# Reading an interface: a minibinder against a bacterial cupin

A phenylalanine lies on the β-sheet face of our target, a bacterial Cupin type-2 domain-containing protein, where side chains from all three helices of a 76-residue minibinder meet it. Nearby, a short binder strand pairs with a target strand.

Target sequence: MEPFIVTLEPATVKASKTSVHDGEEFIFVLEGEMEVILGNHTDVLYPGDSIYYDSNIPHRVQCHQDKMTRILAVLYTSNI

Starting binder: NMRKVMKVMMKALKKGFAEFLKENGSDSRTIRSRKDIKEFLKDFMKFFEEEVKKEDVDEEEAMKMAMEFMKLMMNH

Co-folded model of the target and the binder:
């Protein structure tokens, strides 16, 4: 069962958009390098790194430097 | 039932993350750790077991999902 594995590819970077919504997100980097933009901060996460944030903070995630990136993501919202 | 399991998982992750933040500073939103992921997951499972008993969920199914989640994190 792999409902939480997401692949981030270079082709999707241009389509990546800042999200704001109710809920919480946890992301763990399995492979590649993930760029995360959270509020006014940008960070790069490597395999083994994780991040947690309130989804009400403007956020965007994408692969870093054209590296195909796989992440384990857990998303929860109190409303469907 | 899946929604309740995801709620339990997120609560446990949040509590485990909070314990990690105490050791690394109060405002870090990124766990940048070459520290033993096993310590993080130990806290996660502790909190997960506590939270699963508070929710009306199938404990066997919930524990199976938590174990698969942990396995993915340990095998990166």
């Amino acid at each position: 069962m792999e409902p939480f594995i997401v692949t981030l590819e270079p082709a999707t970077v241009k389509a990546s958009k800042t999200s704001v919504h109710d809920g919480e997100e946890f992301i763990f980097v399995l492979e590649g390098e993930m760029e995360v933009i959270l509020g006014n901060h940008t960070d790069v996460l490597y395999p083994g790194d994780s991040i947690y944030y309130d989804s009400n903070i403007p956020h965007r995630v994408q692969c870093h430097q054209d590296k195909m990136t796989r992440i384990l993501a857990v998303l929860y919202t109190s409303n469907i | 039932n899946m929604r309740k399991v995801m709620k339990v998982m997120m609560k446990a992750l949040k509590k485990g993350f909070a314990e990690f933040l105490k050791e690394n500073g109060s405002d870090s939103r990124t766990i940048r750790s070459r520290k033993d992921i096993k310590e993080f997951l130990k806290d996660f499972m502790k909190f997960f077991e506590e939270e699963v008993k508070k929710e009306d969920v199938d404990e066997e199914e919930a524990m199976k999902m938590a174990m698969e989640f942990m396995k993915l994190m340990m095998n990166h």

All structures and outcomes here are computed, so each verdict is a prediction rather than a measurement.

## 1. M65G, M73R and H76L

Binder Met65 grazes target Met1, binder Met73 rests on target Phe26 (that phenylalanine) and Phe28, and binder His76 covers target Phe28, Leu30, Pro47 and Gly48. Do these mutations sacrifice binding strength?

Result: Yes, predicted strength falls, and we keep the starting design. The mutant has no reliable placement. A charge beside the aromatic rings or a helix-weakening glycine could be responsible.

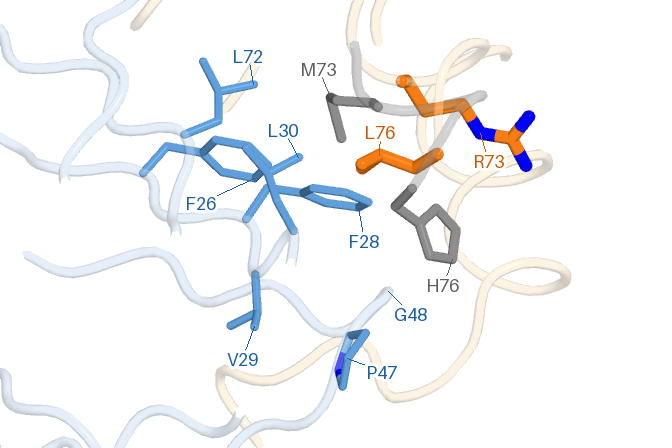
H76L and M73R near target Phe26, Phe28 and Leu30, with old side chains gray, new ones orange and target residues blue. These views use one predicted model apiece and draw its polar contacts as dashes; the text goes by what most predictions agree on, which may be fewer bonds.

## 2. L13K

Leu13, in the binder's first helix, touches target Phe26 and Val74. Does the L13K mutant hold the target more tightly?

Result: Seemingly not; its predicted grip loosens sharply, and no dependable pose emerges. Burying a charge against these nonpolar residues is probably costly.

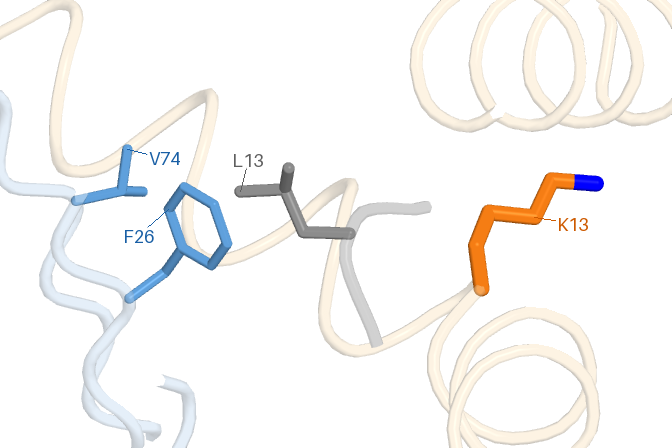
L13K laid onto the earlier pose, beside target Phe26 and Val74.

## 3. T30I

Thr30, on the binder's strand, leans against target Leu45. Would you agree that T30I binds better than the best design so far?

Result: Agree; it is predicted to bind better, and we carry it forward. Ile30 reaches target Asp43 and Ile51 as well as Leu45. Isoleucine keeps the β-branching that suits strands, and its extra hydrocarbon likely improves packing.

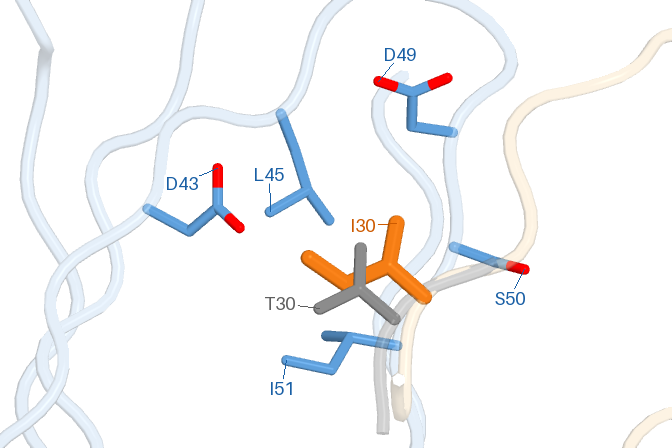
T30I with target Asp43, Leu45 and Ile51.

## 4. I37N

Ile37, in the binder's second helix, contacts target Phe28. Does I37N improve binding?

Result: No, the prediction is roughly neutral, so Ile37 stays. Asn37 only skims target Phe28 and Gly48, while binder Phe17 gains contact with target Phe26, Ser50 and Ile51, perhaps compensating.

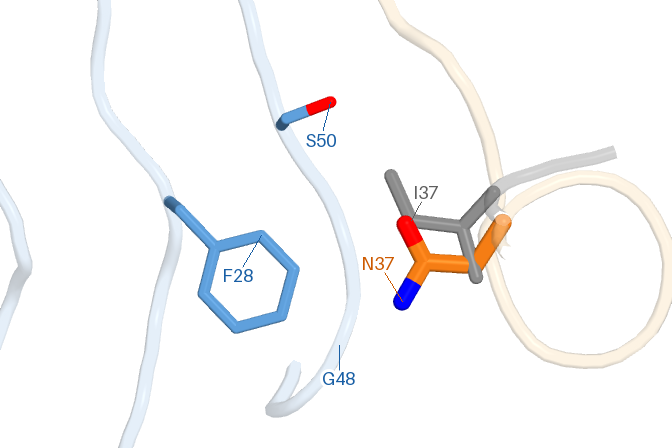
I37N with target Phe28, Gly48 and Ser50.

## 5. K14F

Binder Lys14 forms a salt bridge with target Glu24 and lies against target Tyr52. What does K14F do to the interaction?

Result: It greatly loosens the modelled interaction, leaving the pose uncertain. Phenylalanine cannot pair with an acid, and its rigid ring may fit poorly here.

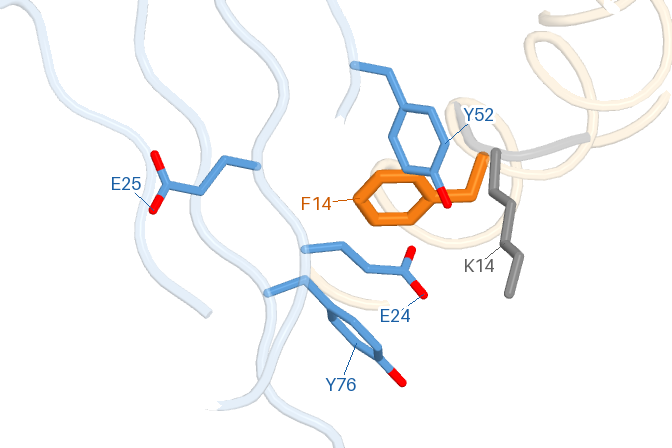
K14F with target Glu24 and Tyr52.

## 6. R3N, K14R, L72D and M73K

Binder Arg3 hydrogen-bonds to the target's tail, and binder Lys14 meets target Glu24 and Tyr52. Binder Leu72 and Met73 together cover target Ile5, Phe26, Phe28 and Leu72. Do these mutations impair binding?

Result: Yes, predicted binding is badly impaired, with no trustworthy pose. New charges facing a hydrophobic patch are plausible culprits, though no mutation is isolated.

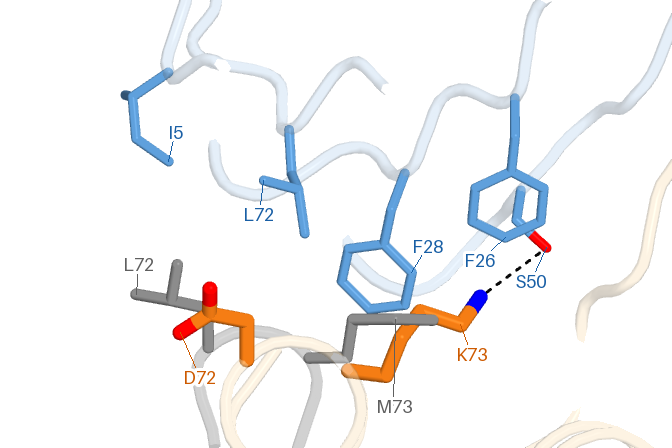
M73K and L72D with target Ile5, Phe26, Phe28 and Leu72.

## 7. R29P, S33G, I37N and H76Q

In the binder's loops, Arg29 pairs its backbone with target Tyr52, Ser33 has no lasting contact, and His76 touches target Phe28, Pro47 and Gly48. Binder Ile37 also meets target Phe28. Does this set sacrifice binding strength?

Result: No, computed strength improves, and we keep all four. Pro29 retains the backbone bond and nestles against target Leu38 and Ile51. Gly33 hydrogen-bonds to target Gly48 and Asp49, Asn37 does so to target Gly48 and Ser50, and Gln76 touches target Phe28 and Leu30. Since I37N alone is neutral, its new bonds may depend on the altered loops.

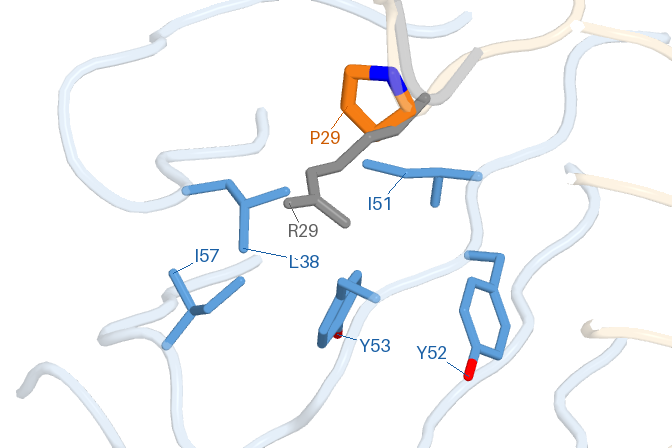
R29P with target Leu38, Ile51 and Tyr52.

## 8. R3K, M9Q and I31A

Binder Arg3 bonds to the backbone of target Thr77 and Ile80, binder Met9 brushes target Val74, and binder Ile31 pairs its backbone with target Ser50. Does this mutant hold on more tightly?

Result: Seemingly not; its modelled grip is far looser. Lys3 loses the hydrogen bonds, Gln9 makes only faint contact, and Ala31 keeps the pairing. Releasing the target's tail may matter, as may alanine's weaker preference for strands.

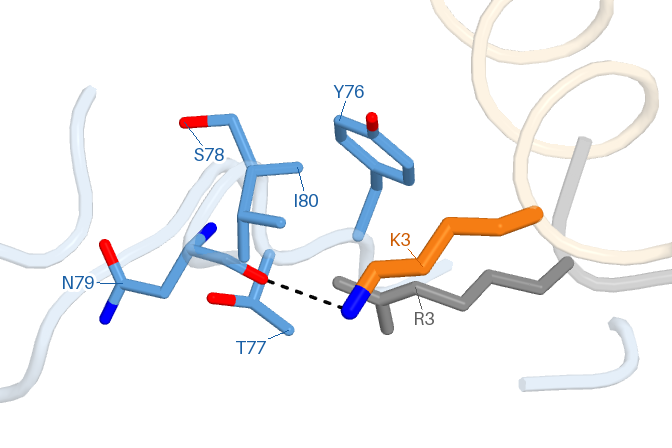
R3K with target Tyr76, Thr77 and Ile80.

## 9. L13I and E49K

Binder Leu13 sits against target Phe26 and Val74, while binder Glu49 has no stable target contact. Would you agree that this mutant beats the best design so far?

Result: Agree; predicted binding improves, and both mutations stay. Ile13 keeps the same partners and Lys49 gains none, so the contacts do not explain the improvement.

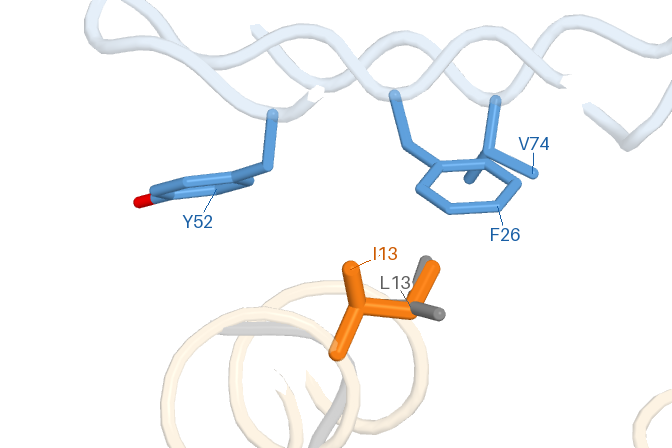
L13I with target Phe26, Tyr52 and Val74.

## 10. M9L, K35E and E68R

Binder Met9, Lys35 and Glu68, one in each helix, currently make no consistent contact with the target. Does replacing them improve binding?

Result: Yes, in the prediction, and all three carry forward. Leu9 touches target Pro3, Arg68 hydrogen-bonds to that proline's backbone, and binder Met6 reaches target Tyr76. Together they may secure the target's N-terminal segment.

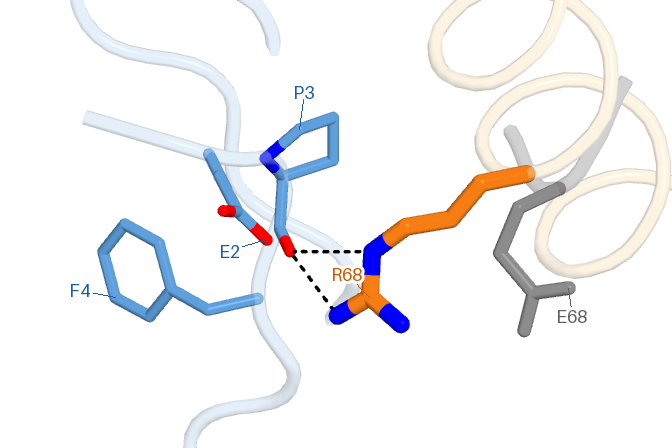
E68R with target Glu2, Pro3 and Phe4.

## 11. I31H, R34N, N37T and F40T

Binder Ile31 and Asn37 both bond to target Ser50, binder Arg34 grazes target Gly48, and binder Phe40 meets target Phe26. What do these mutations do to the interaction?

Result: They severely loosen the predicted interaction and change the pose. His31 brushes target Arg70, and the other three lack lasting contacts. Losing both aromatic packing and asparagine's bonds may dislodge the binder.

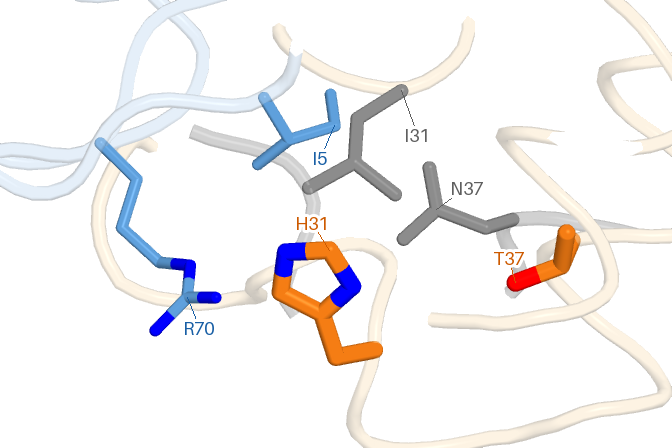
I31H and N37T near target Ile5 and Arg70, with the old binder laid onto the new pose.

## 12. R34F

Arg34, at the start of the binder's second helix, only just reaches target Gly48. Does R34F impair binding?

Result: Yes, modelled binding is heavily impaired. The binder docks differently, with Phe34 finding no regular partner. Arginine's faint contact does not explain so large a loss.

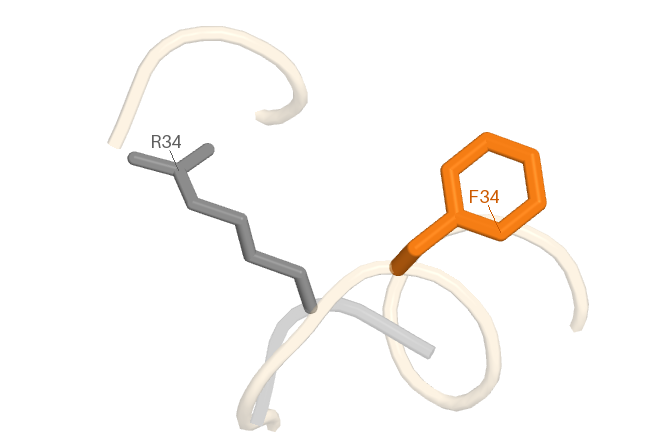
R34F with the old binder laid onto the new pose and no target residue near enough to draw.

## 13. M10K, N37M and M73L

Binder Met10 nests among target Glu24, Glu25, Tyr52, Val74, Leu75 and Tyr76. Binder Asn37 bonds to target Gly48 and Ser50, and binder Met73 covers target Phe26, Phe28 and Leu72. Do these mutations sacrifice strength?

Result: Yes, expected strength drops. Lys10 bonds to the backbone of target Leu75 but packs only against Tyr76. Met37 and Leu73 touch just target Phe28. The loss probably reflects thinner packing and asparagine's missing bonds, in unknown shares.

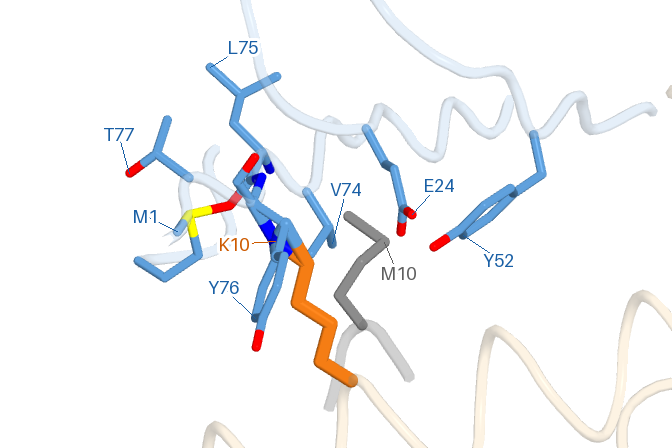
M10K with target Glu24, Tyr52, Leu75 and Tyr76.

## 14. L9E, R34L, N37I and L72M

Binder Leu9 touches target Pro3, and binder Leu72 touches target Ile5 and Leu72. Binder Arg34 skims target Gly48, while binder Asn37 bonds to target Gly48 and Ser50. Does this mutant grip more tightly?

Result: Seemingly not; its computed grip is much weaker, and its placement is unreliable. Isoleucine cannot reproduce asparagine's side-chain bonds, and R34F suggests that losing Arg34 could also contribute.

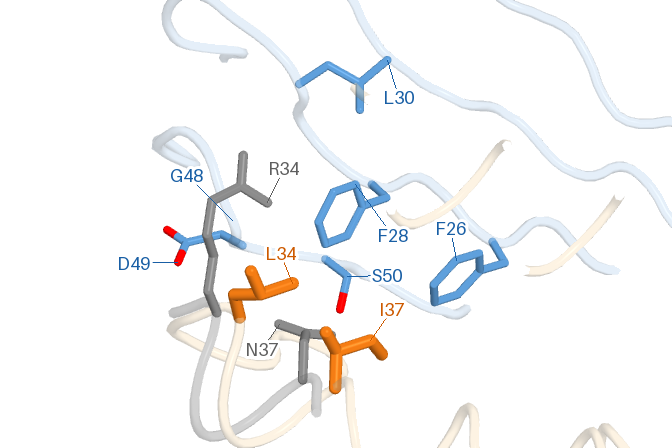
N37I and R34L with target Phe28, Gly48 and Ser50.

## 15. R3W, K7Y and G33E

Binder Arg3 bonds to target Thr77, binder Lys7 lies on target Tyr76, and binder Gly33 bonds to target Gly48 and Asp49. Would you agree that this mutant outdoes the best design so far?

Result: Disagree; it is predicted to bind far worse. Tyr7 still meets target Tyr76, but Trp3 and Glu33 lose their predecessors' hydrogen bonds, likely weakening two separate anchors.

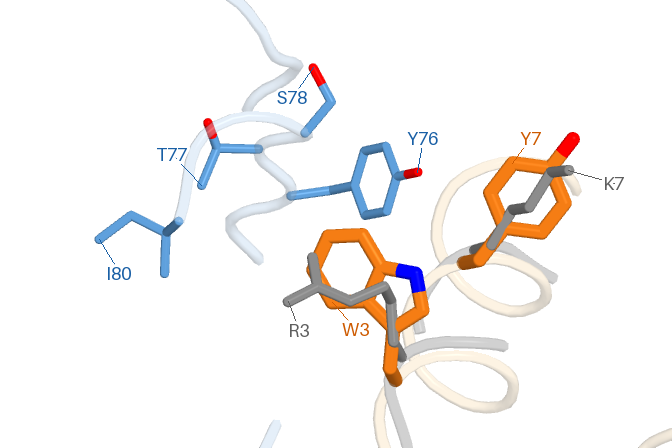
R3W and K7Y with target Tyr76 and Thr77.

## 16. F69Y

Phe69, in the binder's third helix, presses on target Phe26, Leu72 and Val74. Does F69Y improve binding?

Result: No, predicted binding worsens. Tyr69 bonds to the backbone of target Pro3 and leaves target Phe26 and Val74, while binder Arg68 loses its own bond to that proline. The hydroxyl's need for a polar partner may draw the ring off the hydrophobic patch.

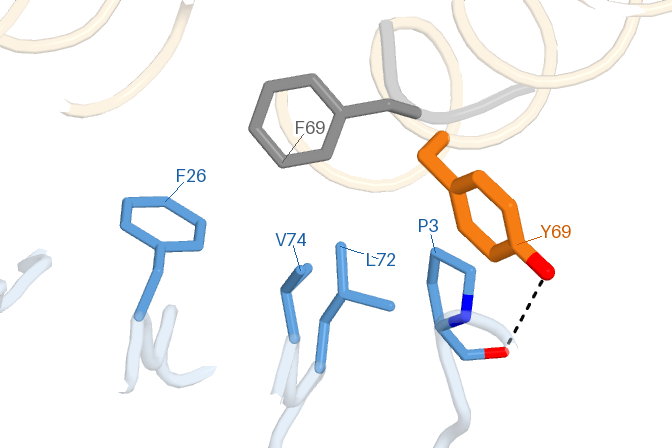
F69Y with target Pro3, Phe26, Leu72 and Val74.

## What this target wants

The best design overall is mutant 10, predicted to bind far better than the start. It carries M9L, L13I, R29P, T30I, S33G, K35E, I37N, E49K, E68R and H76Q.

Final binder: NMRKVMKVLMKAIKKGFAEFLKENGSDSPIIRGREDNKEFLKDFMKFFKEEVKKEDVDEEEAMKMAMRFMKLMMNQ

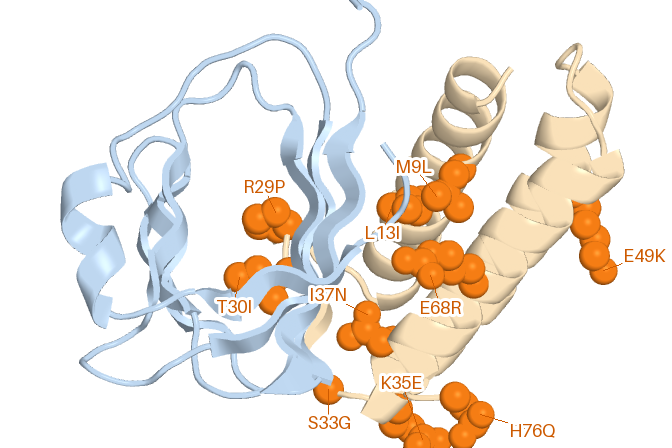
The final complex, with the target pale blue, the binder pale orange and side chains that differ from the start as orange spheres.

The predictions favor a nonpolar cover over target Phe26, Phe28, Leu72 and Val74, supplied by binder Met10, Ile13, Phe17, Phe40, Phe69, Leu72 and Met73. Along target Gly48 to Tyr52, they favor backbone pairing through binder Pro29, Ile31 and Gly33, supported by hydrophobic Ile30 and the amide of Asn37. Of the retained mutations, only T30I shows a benefit on its own.

Around the rim, they favor long, basic binder side chains: Arg3 and Arg68 for the target's backbone, Arg32 for target Asp43 and Asp49, and Lys14 beside target Tyr52. They argue against a charge at binder position 13, a tyrosine hydroxyl at 69, and phenylalanine at 14 or 34, even though Arg34 hardly touches the target.